Side-chain changes in a minibinder for a staphylococcal Ohr family peroxiredoxin

The target, an Ohr family peroxiredoxin from Staphylococcus: MANSLYSTPMISNGGRDGRVFSPDNTFVQTLATPKEMGGQGGNDTNPEQLFAAGYSACFNSALSLILSQNKISDANPEVEITIELLKDDTDNGFKLGADIKVTLENMSQQ

The starting binder, 63 residues long: LEIPNRVFLSPKDEERDKRETRESWRKVRERYRRLGRDDVVRIVDALAEASVFMARLFHAFFN

The two are predicted to dock like this:
């Protein structure tokens, strides 16, 4: 496996009303269609939420690395990202909106 | 200190995504530069770089 740094298998069955799980069952999530999309809702996850979770974690990891490389060690960021599915008027397709709110607890207000 | 912004990811146009992301953060950067907040400007530059990275990653996964 040349130049691979990491791989992580994931299995989906049952679609939006099913499960996603790793082959060793160390990650398991039940899915349900949210009410906003015509489902029953509840506390189960969905593909959009899973994407938002991964996106937020990846953004914060990249941000933290860049801050470290620039010797900015006292910012202590908290990252909240909201993913929104949008119509792309330029081509009748879809795009994602990412609303980003970064909170810096240790930064001066002056 | 809270720094809000909004960026976009389209499946078909990585270069537009990167260009618009840089412009969106440039506006945020300029606001804090005009306030004399160079400490915040450095953070905003990191945020811009992280956002552009996410656009590249999105397109690597889906295109």
């Amino acid at each position: 496996m040349a130049n691979s740094l990491y791989s992580t298998p994931m299995i989906s069955n049952g679609g939006r009303d099913g499960r996603v799980f790793s082959p060793d069952n160390t990650f398991v999530q039940t899915l349900a269609t949210p009410k906003e999309m015509g489902g029953q809702g509840g506390n189960d996850t969905n593909p959009e939420q899973l994407f938002a979770a991964g996106y937020s974690a990846c953004f914060n990891s990249a941000l933290s690395l860049i801050l470290s490389q620039n010797k900015i060690s006292d910012a202590n960021p908290e990252v909240e990202i909201t993913i929104e599915l949008l119509k792309d008027d330029t081509d009748n397709g879809f795009k994602l909106g990412a609303d980003i709110k970064v909170t810096l607890e240790n930064m001066s207000q002056q | 200190l809270e720094i809000p912004n909004r960026v976009f990811l389209s499946p078909k146009d990585e270069e537009r995504d990167k260009r618009e992301t840089r412009e969106s953060w440039r506006k945020v950067r300029e606001r804090y530069r005009r306030l004399g907040r160079d400490d915040v400007v450095r953070i905003v530059d990191a945020l811009a770089e992280a956002s552009v990275f996410m656009a590249r990653l999105f397109h690597a996964f889906f295109n």

The site has two parts. The binder's first strand pairs, backbone to backbone, with the target strand running from Leu96 to Leu104. The binder's second helix lies against a mostly hydrophobic helical surface that includes target Tyr55, Phe59, Ala62, Leu63, Ile66 and Leu67.

Every structure and binding outcome here comes from computation rather than experiment. Each mutant is made from, and compared with, the best binder so far, called the parent. Its mutations arrive together, so explanations are inferences.

1. Glutamate in place of Arg42, valine in place of Ala50 and phenylalanine in place of Met54 are expected to lower affinity. Glu42 lacks arginine's hydrogen bond to the backbone of target Asn70. Val50 and Phe54 keep their partners, but binder Ala46 and Phe53 lose touch with target Leu67 and Ala62, suggesting that the added bulk props the helix away.

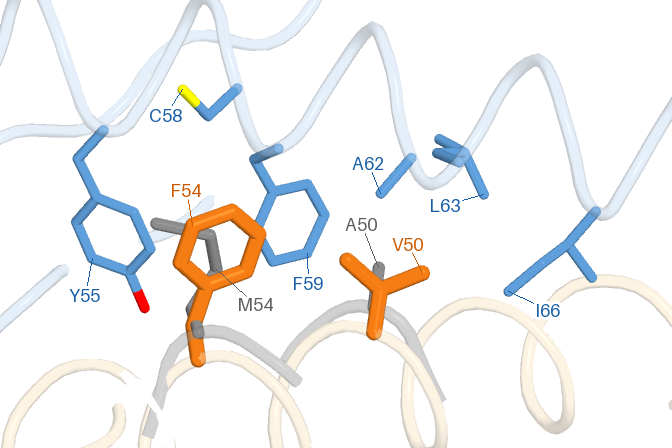
Valine in place of Ala50 and phenylalanine in place of Met54 near target Tyr55, Phe59 and Leu63, with old side chains gray, new ones orange and target residues blue. These views use one predicted model apiece and draw its polar contacts as dashes; the discussion ignores those that don't recur across predictions.

2. My read on valine in place of Ile3, alanine in place of Pro11 and tyrosine in place of Ala50 is a large predicted loss in affinity. No reliable complex emerges. Ala50 nestles against target Phe59, Ala62 and Leu63, where a tyrosine ring probably cannot fit.

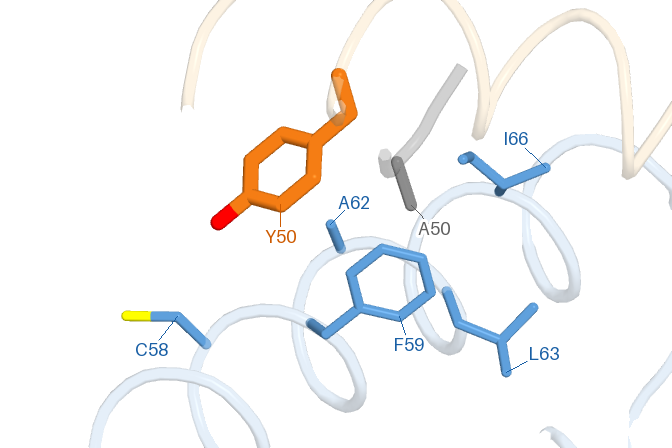
Tyrosine in place of Ala50, with target Phe59, Ala62 and Leu63.

3. With arginine in place of Glu2, leucine in place of Asn5 and serine in place of Glu49, the modelled complex is less stable. Glu2 rests on target Lys101, whereas Arg2 leaves it, perhaps repelled by the like charge. Ser49 no longer reaches target Ile66. Leu5 preserves the backbone pairing.

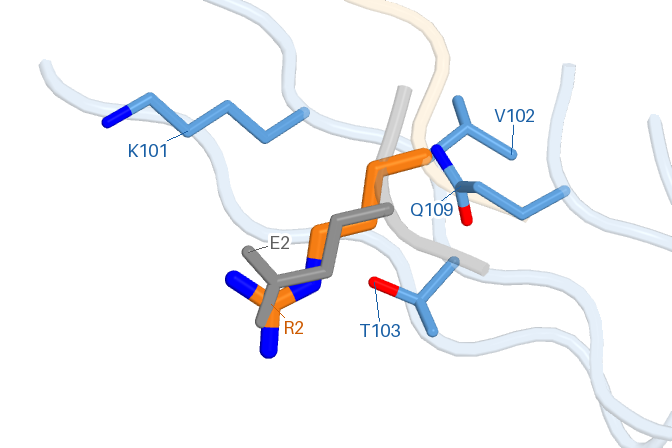
Arginine in place of Glu2, with target Lys101, Thr103 and Gln109.

4. The mutant with tryptophan in place of Phe8, methionine in place of Ser10 and methionine in place of Leu57 shows reduced predicted binding. Trp8 covers target Leu86, Lys95 and Gly97 as phenylalanine does, Met10 adds packing on target Lys95, and position 57 loses only a faint contact. These contacts leave the loss unexplained.

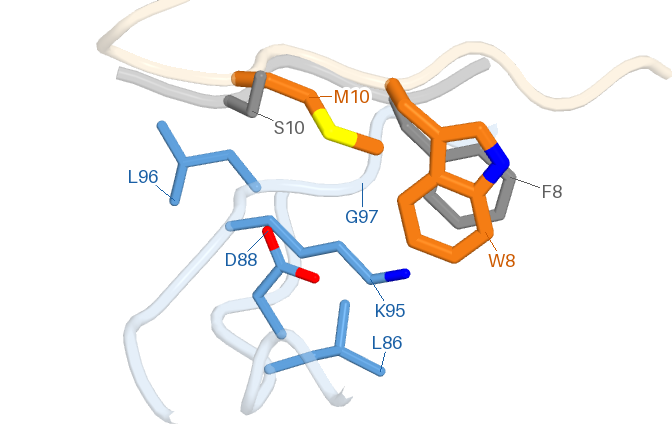
Tryptophan in place of Phe8 and methionine in place of Ser10, with target Leu86, Lys95 and Gly97.

5. Given isoleucine in place of Phe8, arginine in place of Lys12 and tryptophan in place of Met54, the binder should lose affinity relative to the parent. Without the flat ring, position 8 gives up target Leu86 and Gly97. Arg12 gains a salt bridge to target Asp91, and Trp54 spreads onto target Phe51 and Gly54. Yet binder Leu9 and Ala46 lose packing, so the indole may disturb the fit.

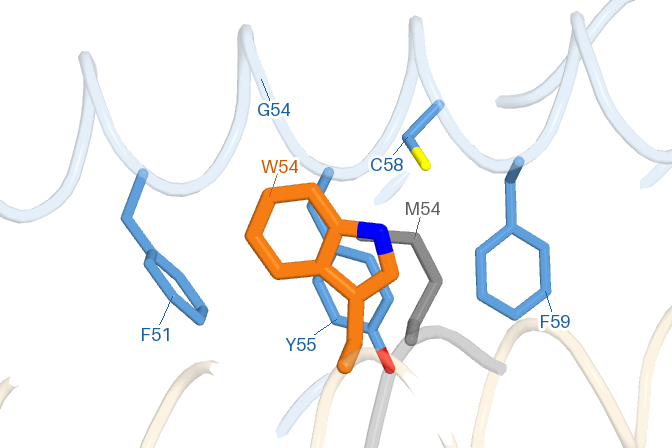
Tryptophan in place of Met54, with target Phe51, Tyr55 and Phe59.

6. Glutamine in place of Arg16, glycine in place of Leu47 and glutamate in place of Phe53 are expected to lower affinity sharply. The binder finds no dependable position. Neutral glutamine cannot make Arg16's salt bridge to target Asp88, and glycine would leave a hollow against target Phe59, Leu63 and Val102.

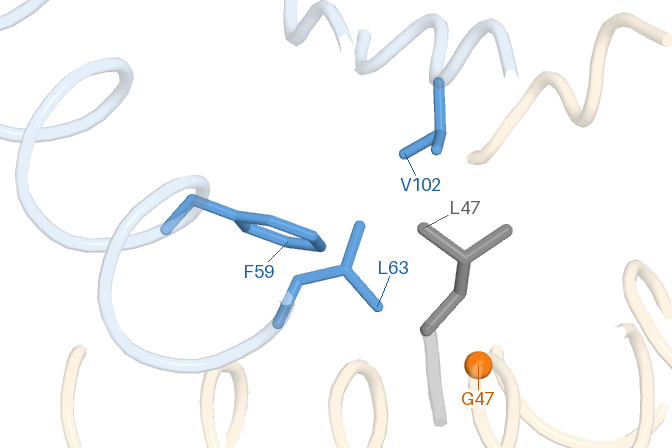
Glycine in place of Leu47, with target Phe59, Leu63 and Val102.

7. For glutamate in place of Pro4, glycine in place of Lys12 and glycine in place of Ser51, my prediction is a gain in affinity. Proline only brushes target Lys101, while Glu4 lies against it, offering an opposite charge and a backbone better suited to a strand. Both glycines replace residues with marginal contacts. This mutant becomes the parent.

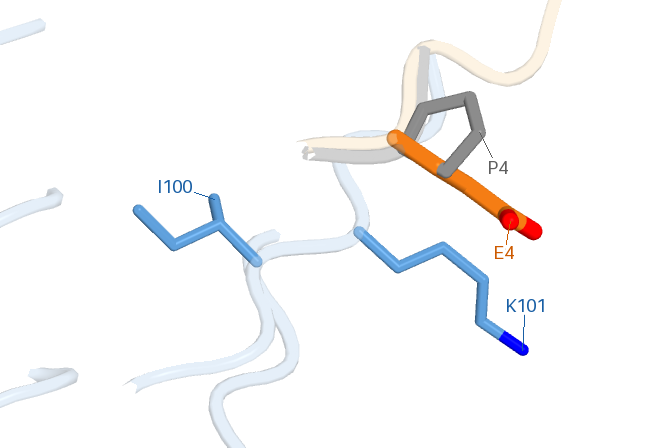
Glutamate in place of Pro4, with target Ile100 and Lys101.

8. With proline in place of Glu4, valine in place of Ile43 and leucine in place of Phe61, the modelled complex is about equally stable. Packing on target Lys101 fades, while Val43 adds target Leu67 to isoleucine's partners, Leu104 and Met107. The effects may cancel. Position 61 has no lasting contact either way, and the parent stays.

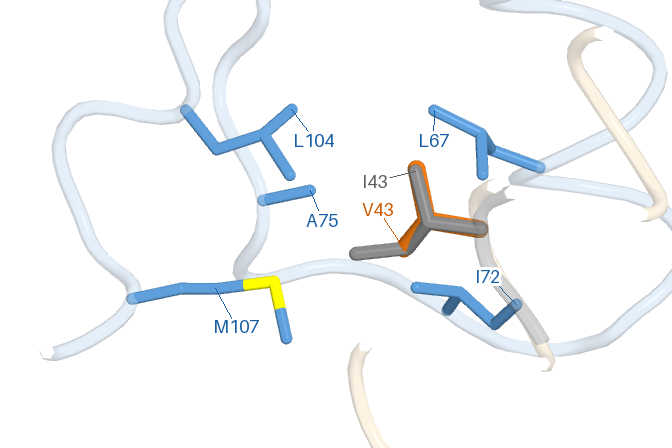
Valine in place of Ile43, with target Leu67, Leu104 and Met107.

9. The mutant with histidine in place of Arg42, arginine in place of Ala46 and glutamate in place of Leu57 shows greatly reduced predicted binding. No credible complex forms. Arg46 would force a long, charged chain against target Ile66 and Leu67, and histidine may be too short to reach target Asn70.

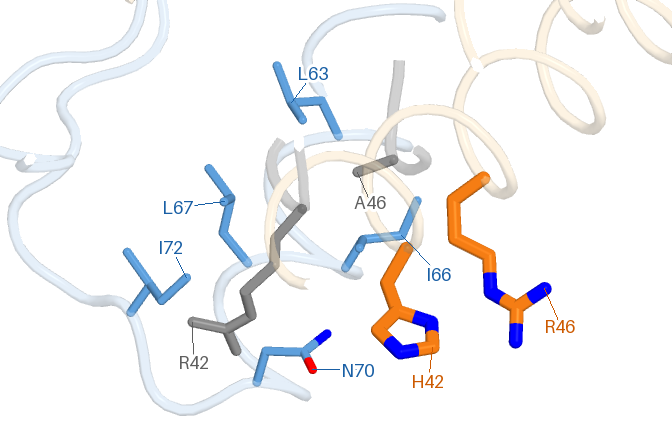
Arginine in place of Ala46 and histidine in place of Arg42, with target Ile66, Leu67 and Asn70.

10. After alanine in place of Glu4, phenylalanine in place of Leu47 and methionine in place of Leu57, the binder is predicted to fall below the parent in affinity. Ala4 scarcely reaches target Lys101, and Met57 leaves target Cys58. Phe47 keeps target Leu63 and Val102 but loses Phe59, suggesting that a rigid ring fits this pocket less well.

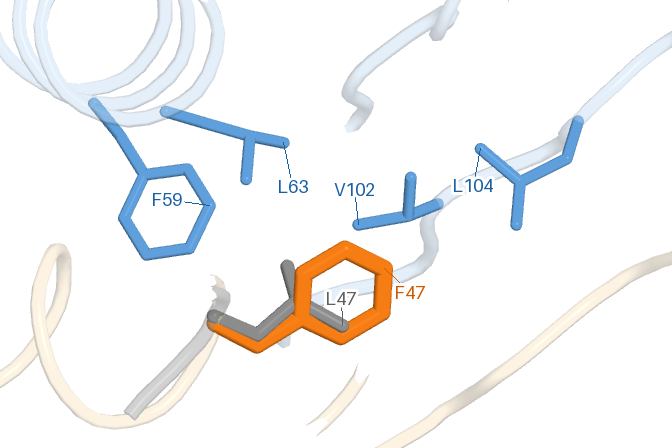
Phenylalanine in place of Leu47, with target Phe59, Leu63 and Val102.

11. Leucine in place of Lys18, valine in place of Ile43 and leucine in place of Phe61 are expected to raise affinity. Val43 again picks up target Leu67, this time with Glu4 retained, and binder Arg16 gains a hydrogen bond to target Thr90. Neither new leucine holds a contact, so any contribution from them is probably indirect. All three mutations are carried forward.

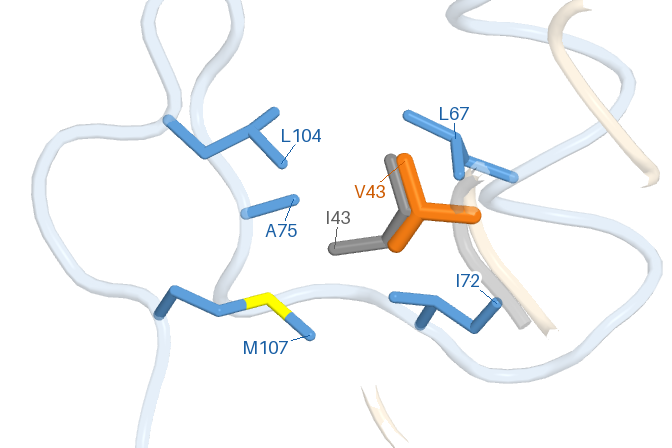
Valine in place of Ile43, with target Leu67, Ile72 and Leu104.

12. My prediction for proline in place of Glu4, isoleucine in place of Val43 and valine in place of Ala55 is no real difference in affinity. Packing on target Lys101 and Leu67 drops away, and Val55 adds no contact. The contacts do not explain the tie, which cautions against crediting Glu4 or Val43 too heavily. The parent stays.

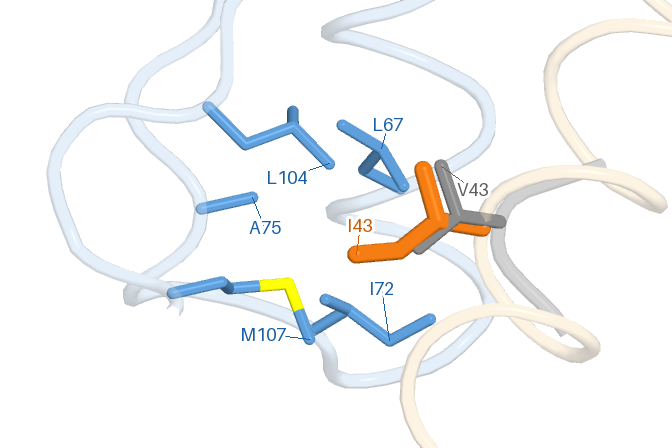
Isoleucine in place of Val43, with target Leu67, Leu104 and Met107.

13. With histidine in place of Glu2, tryptophan in place of Ala46 and tryptophan in place of Glu49, the modelled complex is much less stable. His2 hydrogen-bonds to target Thr103, but Trp49 leaves target Ile66, and Trp46 trades target Leu67 for Phe59, Ala62 and Leu63. The binder shifts, probably to accommodate that bulk, and its Arg16 loses target Asp88 and Thr90.

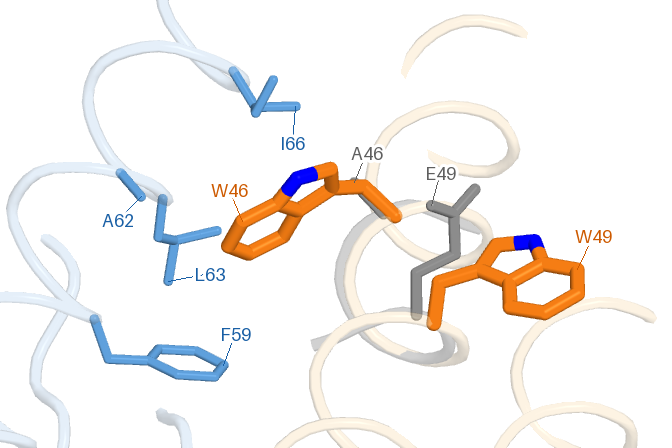
Tryptophan in place of both Ala46 and Glu49, with target Phe59, Leu63 and Ile66 and the old binder laid onto the new pose.

14. The mutant with threonine in place of Glu2, glutamate in place of Asp38 and valine in place of Ala55 shows improved predicted binding. Threonine, a good strand former, keeps the packing on target Lys101 and adds hydrogen bonds to target Thr103 and, through the backbone, Gln109. Glu38 and Val55 make no lasting contact but may help the helix settle, as binder Val43 now touches target Ile72. This is the new parent.

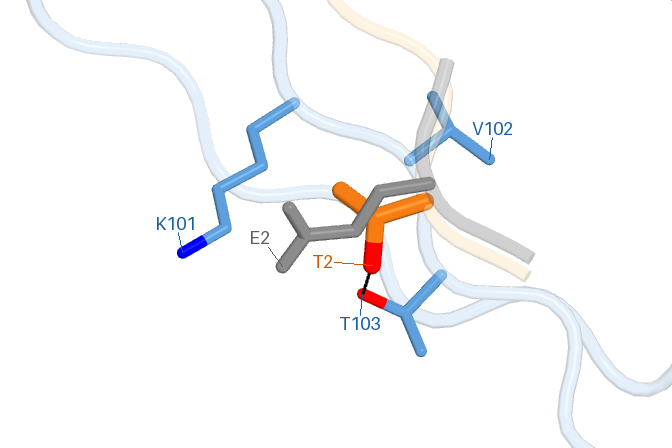
Threonine in place of Glu2, with target Lys101 and Thr103.

15. Given methionine in place of Leu9, glutamine in place of Glu49 and methionine in place of Ala50, the binder should fall far below the parent in affinity. Met9 loses target Tyr55, Gln49 only grazes target Ile66, and Met50 loses target Leu63. Binder Arg42 also releases target Asn70 and Ile72, consistent with crowding at position 50 displacing the helix.

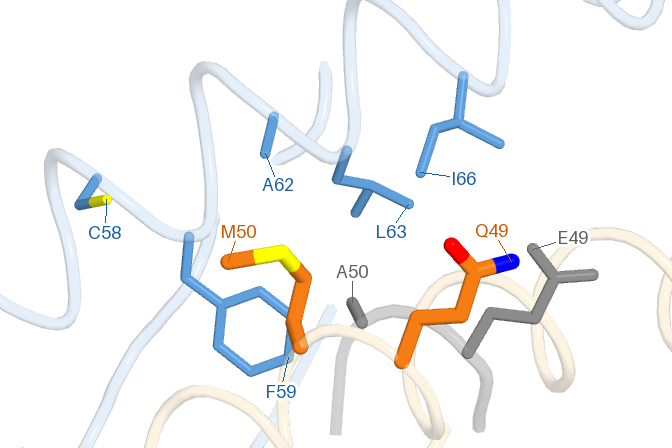
Methionine in place of Ala50 and glutamine in place of Glu49, with target Phe59, Leu63 and Ile66.

16. Methionine in place of Ile3, threonine in place of Glu4 and alanine in place of Leu47 are expected to lower affinity. Met3 and Thr4 preserve the old strand contacts. Ala47 is the likelier cause, since its methyl hardly reaches the pocket that leucine fills between target Phe59, Leu63 and Val102.

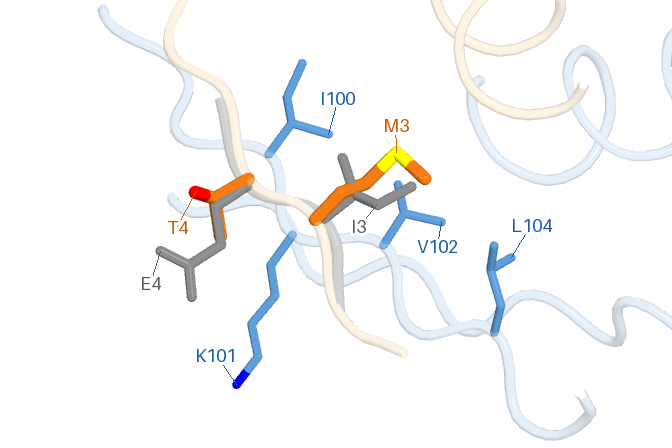
Methionine in place of Ile3 and threonine in place of Glu4, with target Lys101 and Val102.

17. My read on glutamate in place of Thr2, isoleucine in place of Leu47 and arginine in place of Phe53 is little predicted change in affinity. Ile47 keeps all of leucine's partners, and Arg53 exchanges target Ala62 for Ile66. Glu2 gives up packing on target Lys101 and the hydrogen bond to Thr103, so these may matter only modestly. The parent is retained.

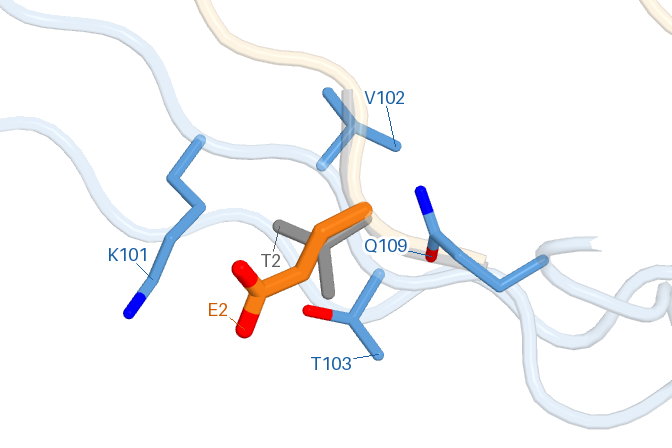
Glutamate in place of Thr2, with target Lys101, Thr103 and Gln109.

18. With isoleucine in place of Leu9, glycine in place of Ala46 and leucine in place of Phe53, the modelled complex is far less stable. Ile9 still pairs with the backbone of target Leu96 but stops packing against it. Gly46 and Leu53 merely skim the target helix, and glycine may also loosen the binder's own helix.

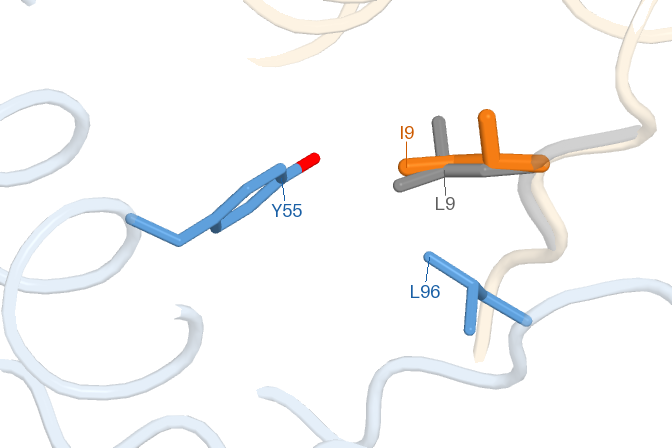
Isoleucine in place of Leu9, with target Tyr55 and Leu96.

19. The mutant with glutamate in place of Leu1, glutamate in place of Ala50 and tyrosine in place of Phe53 shows much weaker predicted binding. No trustworthy arrangement emerges. Glu1 removes a hydrophobic partner for target Met107, and Glu50 would bury a charge against target Phe59 and Leu63.

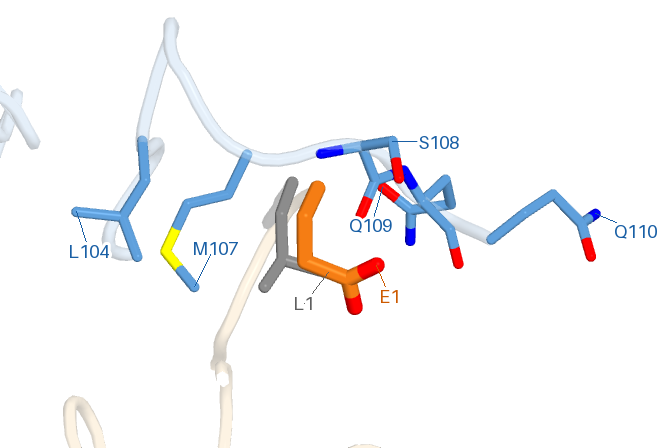
Glutamate in place of Leu1, with target Leu104, Met107 and Gln109 and the mutant laid onto the earlier design's pose.

The best design is mutant 14, which includes the mutations of mutants 7 and 11. Its interface is confidently modelled, and it is predicted to bind far better than the starting binder.

Its sequence: LTIENRVFLSPGDEERDLRETRESWRKVRERYRRLGREDVVRVVDALAEAGVFMVRLFHALFN

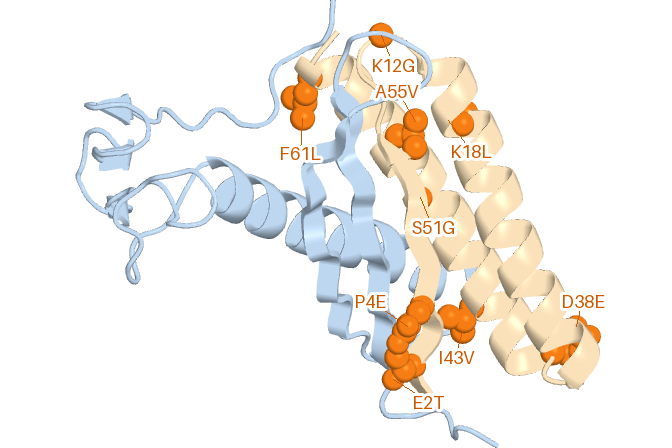
The final complex, with the target pale blue, the binder pale orange and side chains that differ from the start as orange spheres.

What does this target want? Along the strand, the predictions favor unbroken backbone pairing, with binder Leu1 against target Met107, the Phe8 ring over target Leu86 and Gly97, and Leu9 between target Tyr55 and Leu96. Threonine at position 2 and glutamate at 4 suit the surface around target Lys101, though neither appears essential. The favored designs also keep binder Arg6 and Arg16 paired with target carboxylates, and Arg42 bonded to target Asn70.

Along the binder helix, the predictions favor a close match in size: alanine at 46 and 50, leucine or isoleucine at 47, flexible methionine at 54, and valine or isoleucine at 43. Position 53 can accept arginine. With the caution that no mutation is tested alone, they argue against bulk or charge at 46 and 50, glycine at 46, a cavity at 47, and aromatic rings at 47 or 54.